User: What surface does this minibinder cover on its target, an ArsR/SmtB family transcription factor from Kocuria?

Target: MNRSLARPTPAEPVSSLTEVLSALGNPVRLAVVVEVATRGPLSPGEIQVGVAASTLSQHLGVLRRAGIIRQETVGLRRPCHLRRKELSAGFPGLLDCVLELAEGSH

Starting binder: MSKKIFEKFSDKFEEHAEQFLNYFEEFARSIPTASDLPEEEREVIKDFFSVFSKALEKLKESKNKSIKEKALKLLEFFEKFLKN

Here is the predicted structure of the unmutated complex.
């Protein structure tokens, strides 16, 4: 049966600190994270960060592999969610400090 | 008060700045010191510094001595690391 719904995130938080910080250390990816953090779950077409759709798709892949976002397919939509609980469990305060510093930089 | 979100985070700015610097110190310690990094990993660290160097520059001007010294040391570390 293909009735299994979303499983829990892996027991490990996300990725290593190095991988998470590297994923956030790109201006486009940081802007994406800020958008999703402030506006809630967004499909790729709703994310406006000034790059082509194929470039955005590549950046979303990096964020997903680092465990910062997850995407679900819901009908024709693929909303991006911040994995805020998992990041907070593995790296308390990290996402909050990055978001605050990012908002202050621009 | 359309900037309420910024004001909320800035009320905790110093706490976040200290957490930020602690994570960046841990990140800096994880970088192999004298070993040759693959070019791909050097580019990742370069991109990371390019994004966060402005934040570190701001934090080195903090009135909090601990934050100021940590930010200065991190700036010196990354600039030296990426110089070569």
């Amino acid at each position: 049966m293909n009735r299994s719904l979303a499983r829990p995130t892996p027991a490990e938080p996300v990725s290593s600190l190095t991988e998470v910080l590297s994923a956030l250390g790109n201006p486009v990816r940081l802007a994406v994270v800020v958008e999703v953090a402030t506006r809630g779950p967004l499909s790729p077409g709703e994310i406006q960060v000034g790059v082509a759709a194929s470039t955005l798709s590549q950046h979303l892949g990096v964020l997903r592999r680092a465990g910062i976002i997850r995407q679900e397919t819901v009908g024709l939509r693929r909303p991006c969610h911040l994995r805020r609980k998992e990041l907070s469990a593995g790296f308390p305060g990290l996402l909050d400090c990055v978001l605050e510093l990012a908002e202050g930089s621009h | 008060m359309s900037k309420k979100i910024f004001e909320k985070f800035s009320d905790k700015f110093e706490e976040h700045a200290e957490q930020f610097l602690n994570y960046f110190e841990e990140f800096a310690r994880s970088i192999p010191t004298a070993s040759d990094l693959p070019e791909e990993e050097r580019e990742v660290i370069k991109d990371f510094f390019s994004v966060f160097s402005k934040a570190l520059e701001k934090l080195k001007e903090s009135k909090n001595k601990s934050i100021k010294e940590k930010a200065l040391k991190l700036l010196e570390f990354f600039e030296k690391f990426l110089k070569n």

Reply: It covers a largely hydrophobic patch formed by target segments L17 to P27 and F91 to L101. The binder meets it with F13, F20, Y23, F24 and F27 from helix 1, and F48, V51, F52 and A55 from helix 2, among others. All structures and binding outcomes here are computed predictions, not measurements.

User: Claim: I5N+F9D+F27A binds about as well as the starting design. True or false?

Reply: False; it is predicted to bind worse. In binder helix 1, I5 and F9 make no lasting contact, but F27 rests against target T18 and L21. Losing that ring may be the cost, though the variant cannot be placed reliably. The starting design remains the current lead.

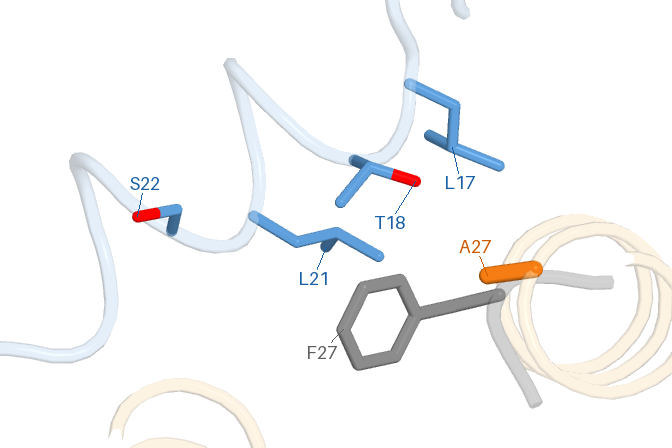
F27A beside target T18 and L21, with the old side chain gray, the new one orange and target residues blue. Only one of the repeated predictions is pictured each time, with dashes for its possible hydrogen bonds; a bond that most other predictions lack is treated as absent in the text.

User: So if I introduce S10K+Y23L+S30N, does binding go down?

Reply: Yes, predicted binding drops sharply, leaving no trustworthy pose. In helix 1, binder S10 grazes target E100 and binder S30 hydrogen-bonds to target T18. Binder Y23 nestles among target L17, F91, P92 and L94 and hydrogen-bonds to the backbone there. Leucine lacks both ring and hydroxyl, making Y23L a likely contributor.

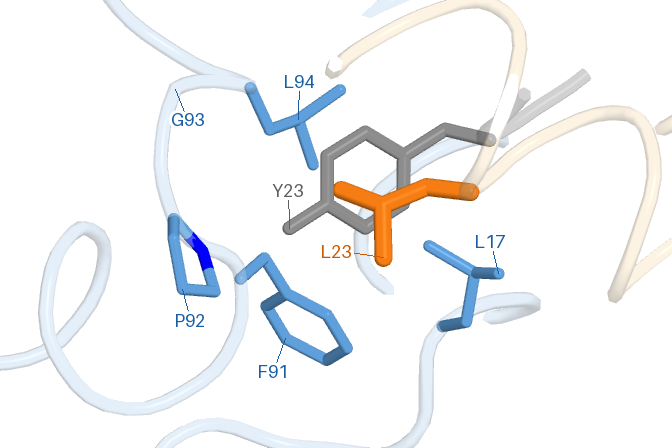
Y23L among target L17, F91, P92 and L94.

User: Does I5R+K54T bind less or more avidly than the current lead?

Reply: About equally avidly, by prediction. Binder positions 5 and 54, in helices 1 and 2, have no steady hold on the target before or after, which may be why changing their charges matters little.

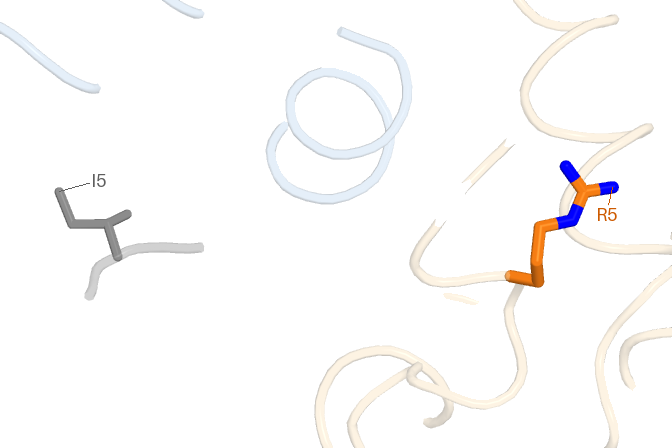
I5R, with the old binder overlaid on the new pose and no target residue close enough to draw.

User: If we introduce F6M+K54Q, should we expect improvement?

Reply: No, expect no meaningful change. Neither the ring nor methionine at binder position 6 in helix 1 engages the target, and position 54 again stays uninvolved. The current lead stands.

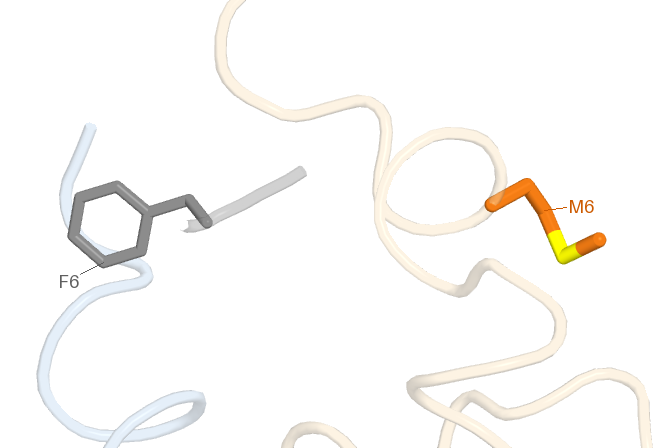
F6M, with the old binder overlaid on the new pose and no target residue in range.

User: Claim: S10A+D47E+K54L and the current lead bind about equally. True or false?

Reply: False; modelled binding is worse, and the variant's placement is uncertain. Beforehand, binder S10 only brushes target E100, binder D47 in helix 2 skims target G25, and binder K54 has no regular partner. Such light contacts do not explain the decline.

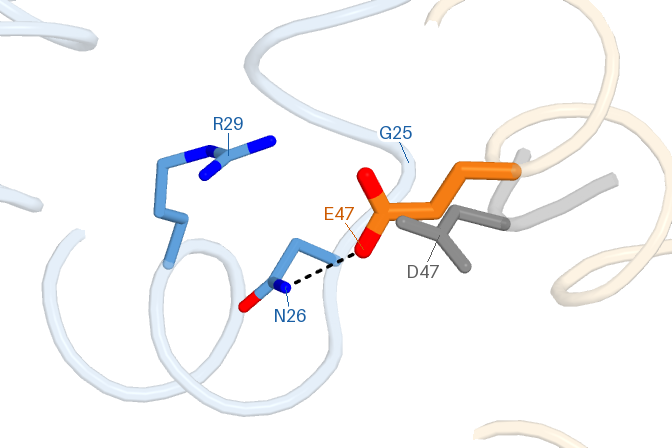
D47E near target G25, N26 and R29.

User: If I introduce F6V+A55L, does binding go down?

Reply: No, predicted binding goes up, and this design becomes the current lead. Binder position 6 stays off the interface, while position 55 in helix 2 meets target L101 before and after. Leucine plausibly offers that hydrophobic neighbour more surface, though its effect is not isolated. Elsewhere, binder F52 gains target L21 and binder Q19 gains target P92, while binder F20 loses target L101.

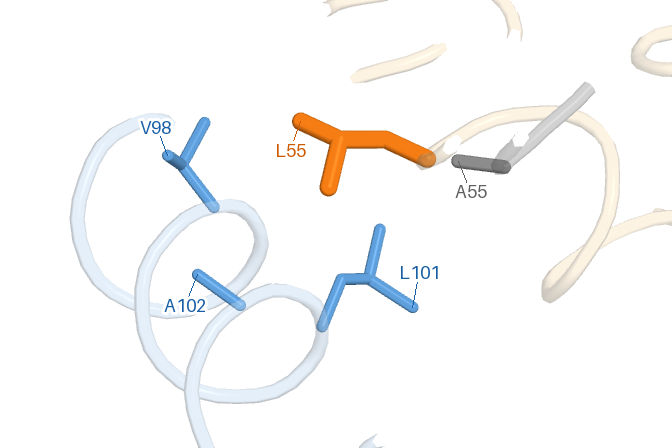
A55L beside target V98, L101 and A102.

User: Is A17I+F27M+F48I a less or more avid binder than the current lead?

Reply: Far less avid, as computed, with no dependable pose. Binder F27 and F48 both lean on target L21, and binder A17 in helix 1 just reaches target C97. The replacements may cover the target's leucine less well than the rings do, or crowd its cysteine.

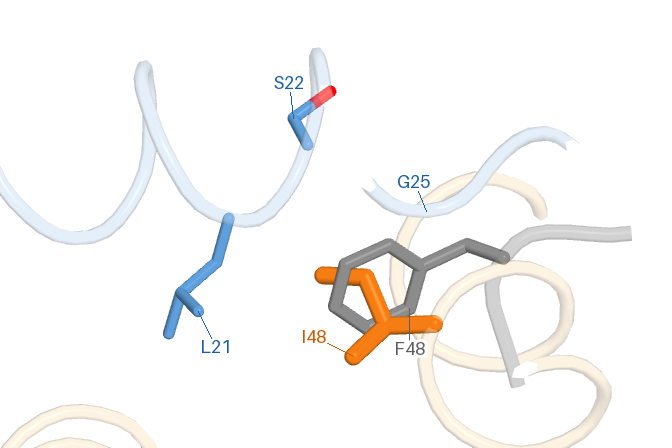
F48I near target L21, S22 and G25.

User: Should we expect M1I+H16M+L59M to improve the binder?

Reply: No, expect a decline. Binder H16 in helix 1 lies against target G93, D96 and C97, whereas methionine meets C97 and E100. In helix 2, binder L59 presses on target L101, which methionine hardly reaches. Either shift could matter; the binder's terminal position 1 stays out of contact.

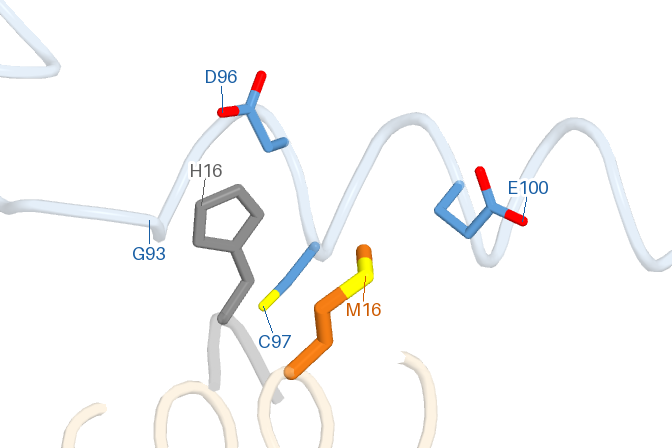
H16M beside target G93, D96, C97 and E100.

User: Claim: F13Y+H16T+S30N binds about as well as the current lead. True or false?

Reply: False; it is predicted to bind far worse. Binder F13 in helix 1 contacts target E100 and L101, but tyrosine keeps only L101. Binder T16 trades target G93 and D96 for E100, and binder position 30 still grazes target T18. Binder K58 also loses its hydrogen bond to the target L101 backbone, so several losses may add up.

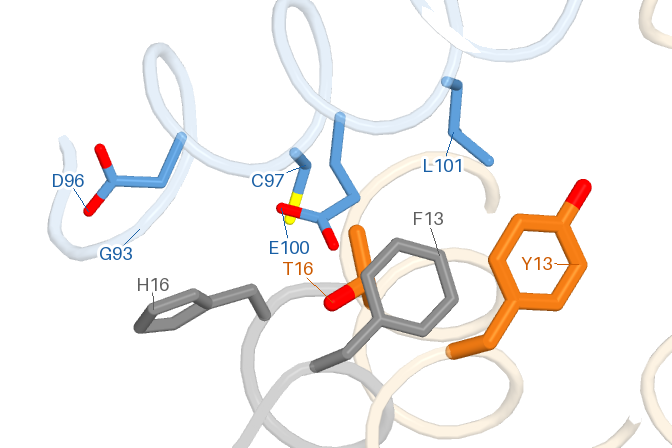
H16T+F13Y near target C97, E100 and L101.

User: So with M1N+K3S+F24L, does binding go down?

Reply: No, modelled binding goes up, making this the current lead. Binder positions 1 and 3 remain clear of the target. In helix 1, binder F24 scarcely reaches target L21, whereas leucine settles against it, and binder L55 gains target V98. A branched side chain may fit better here, though the other substitutions could contribute.

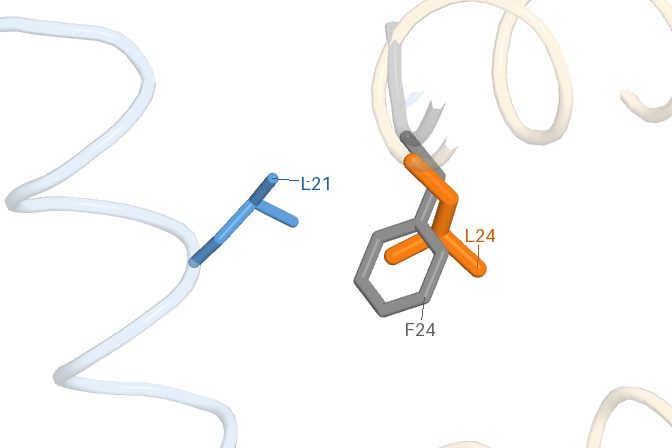
F24L beside target L21.

User: Does A17I+F20K+D47Y bind less or more avidly than the current lead?

Reply: Much less avidly, by prediction, and its pose is unresolved. Binder A17 and D47 touch the target only lightly, but binder F20 in helix 1 sits against target L94, C97 and V98. Putting a charged lysine into that nonpolar patch is probably costly.

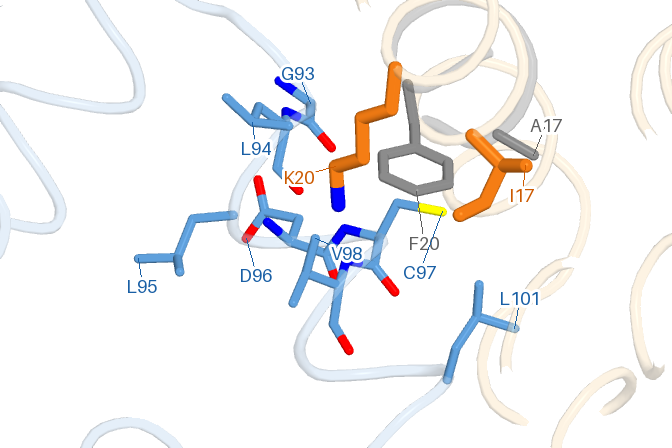
F20K+A17I overlaid on the earlier pose, near target L94, C97 and V98.

User: If we introduce H16P+I45V+F48N, should the binder improve?

Reply: Yes, improvement is expected, and this becomes the current lead. Binder position 48 in helix 2 gives up packing against target L21. Asparagine instead hydrogen-bonds to the backbone of target S22 and G25, keeping the existing backbone-to-backbone bond with G25. Satisfying those polar groups may explain the gain, though the substitutions are not separated. Binder P16 retains only faint contact with target G93 and C97, losing histidine's hydrogen bond to target E100, and binder position 45 stays uninvolved.

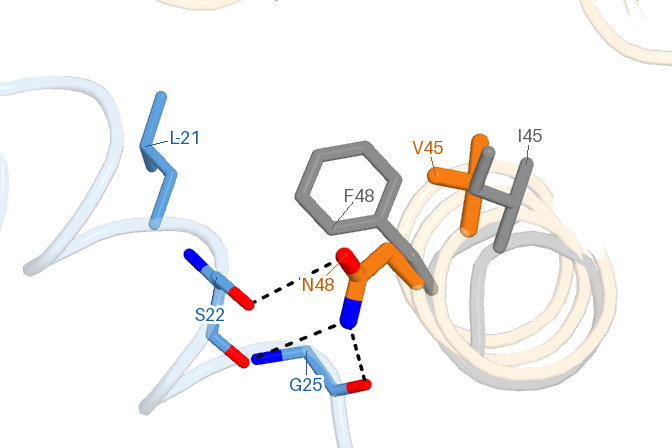
F48N+I45V with target L21, S22 and G25.

User: Claim: F13L+F27A and the current lead bind about equally. True or false?

Reply: False; computed binding is worse. Binder position 13 still meets target E100, but binder A27 loses the ring's contact with target T18 and hardly reaches L21. Binder N48 also loses its bond to target S22. Uncovering the target's leucine seems the likelier cause.

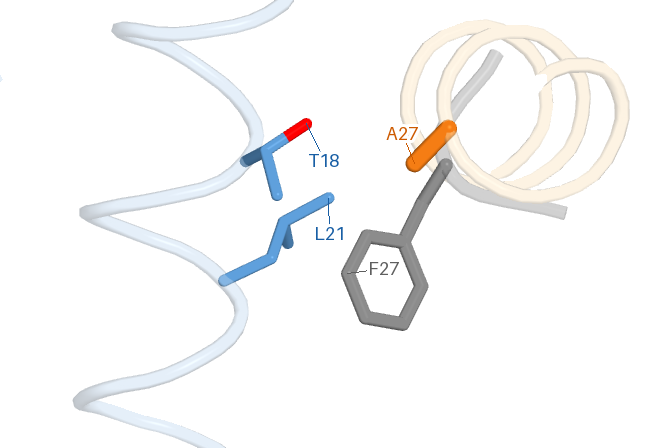
F27A beside target T18 and L21, with the old binder overlaid on the new pose.

User: If I introduce D47N+N48Q+F52Y, does binding go down?

Reply: Yes, predicted binding falls steeply, and no reliable pose emerges. All three helix 2 residues lie near target G25, with binder F52 also against target L21. Glutamine's extra length may misalign the hydrogen bonds of binder N48, and tyrosine may bury an unpartnered hydroxyl.

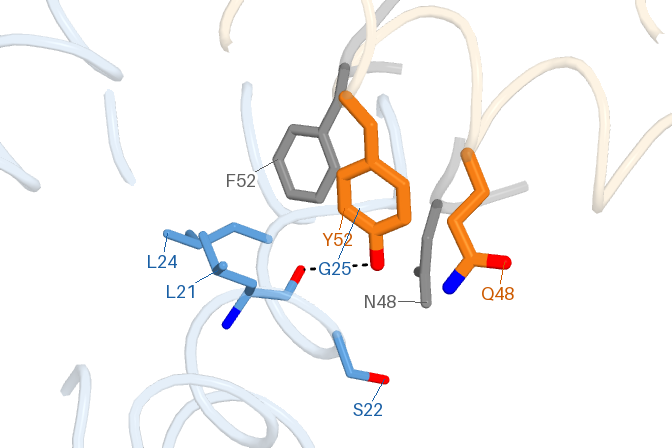
N48Q+F52Y near target L21, S22, L24 and G25.

User: Is S2N+T33S+K46I less or more avid than the current lead?

Reply: About equally avid, as modelled, so it is not carried forward. These binder positions, in helix 1, a loop and helix 2 respectively, make no persistent contact before or after. Binder L55 loses target A102 without evident cost.

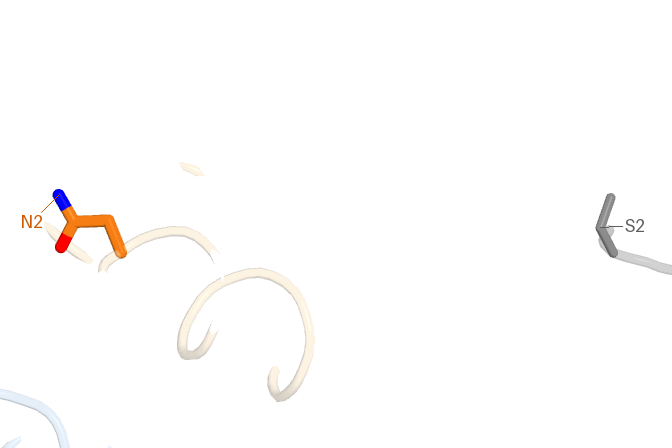
S2N, with the old binder overlaid on the new pose and no target residue nearby.

User: Should we expect improvement from P16G+E26K+N48L?

Reply: No, expect a decline. Binder position 16 stays marginal, and position 26 in helix 1 contacts target L17 with either charge. Binder L48 rests on target S22 and G25 without asparagine's hydrogen bonds, suggesting that packing alone serves this spot less well. Glycine could also loosen helix 1.

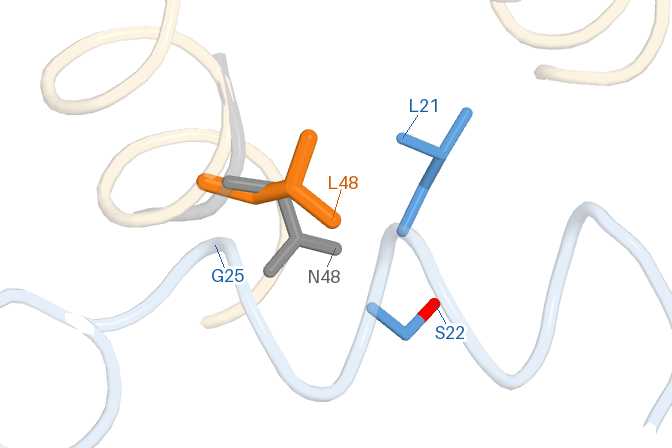
N48L beside target L21, S22 and G25.

User: Claim: K8V+E14L binds about as well as the current lead. True or false?

Reply: True, about equally in the predictions, so the current lead stays. Neither original helix 1 residue engages the target. Binder V8 now brushes target L101, which binder F13 also regains, while binder L14 finds no partner. The added hydrophobic surface apparently achieves little.

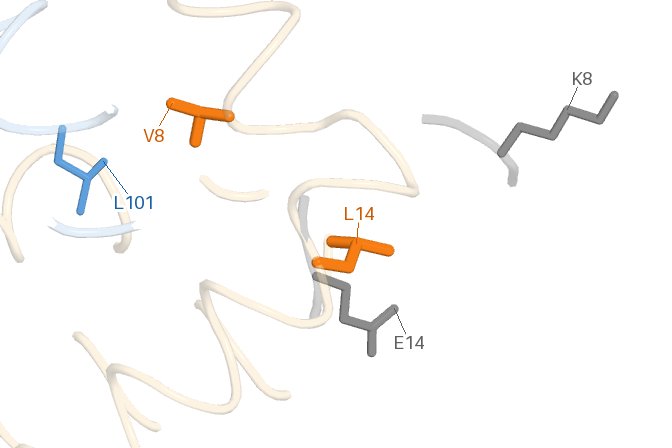
K8V+E14L with target L101, the old binder overlaid on the new pose.

User: So if I introduce N48F+F49I+L55A, does binding go down?

Reply: Yes, a large drop is predicted. In helix 2, binder F48 regains target L21 but forfeits the hydrogen bonds to target S22 and G25. Binder A55 keeps target L101 but loses A102, and binder position 49 stays out of contact. Undoing both earlier substitutions probably weakens two separate parts of the interface.

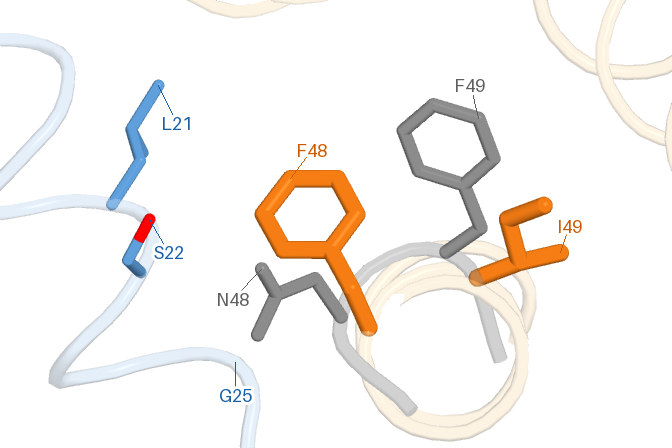
N48F+F49I with target L21, S22 and G25.

User: Which design is best overall?

Reply: The one carrying M1N+K3S+F6V+H16P+F24L+I45V+F48N+A55L. It is predicted to bind far better than the start, with a confidently modelled interface.

Its sequence: NSSKIVEKFSDKFEEPAEQFLNYLEEFARSIPTASDLPEEEREVVKDNFSVFSKLLEKLKESKNKSIKEKALKLLEFFEKFLKN

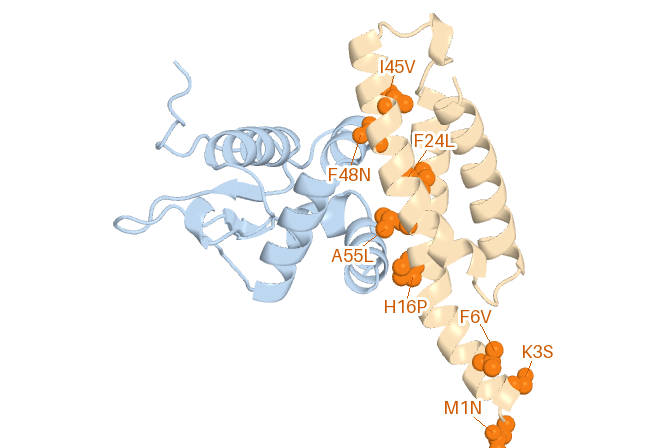
The final complex, with the target pale blue, the binder pale orange and substituted side chains as orange spheres.

User: What does this target want from a binder?

Reply: The predictions favor broad hydrophobic coverage, edged with hydrogen bonds to the target's backbone. On helix 1, that means binder F20 against target L94, C97, V98 and L101, and binder Y23 beside target F91 and P92, bonding to the latter. Binder L24, F27 and F52 surround target L21. On helix 2, they favor a short amide at binder position 48 for target S22 and G25, and leucines at binder positions 55 and 59 around target L101, with binder K58 bonding to the nearby backbone.

They disfavor designs that put charge at binder position 20, remove the rings at 23 or 27, or replace N48 with something longer or nonpolar. Substitutions confined to positions off the interface make little predicted difference. Because every design combines substitutions, each preference remains an inference.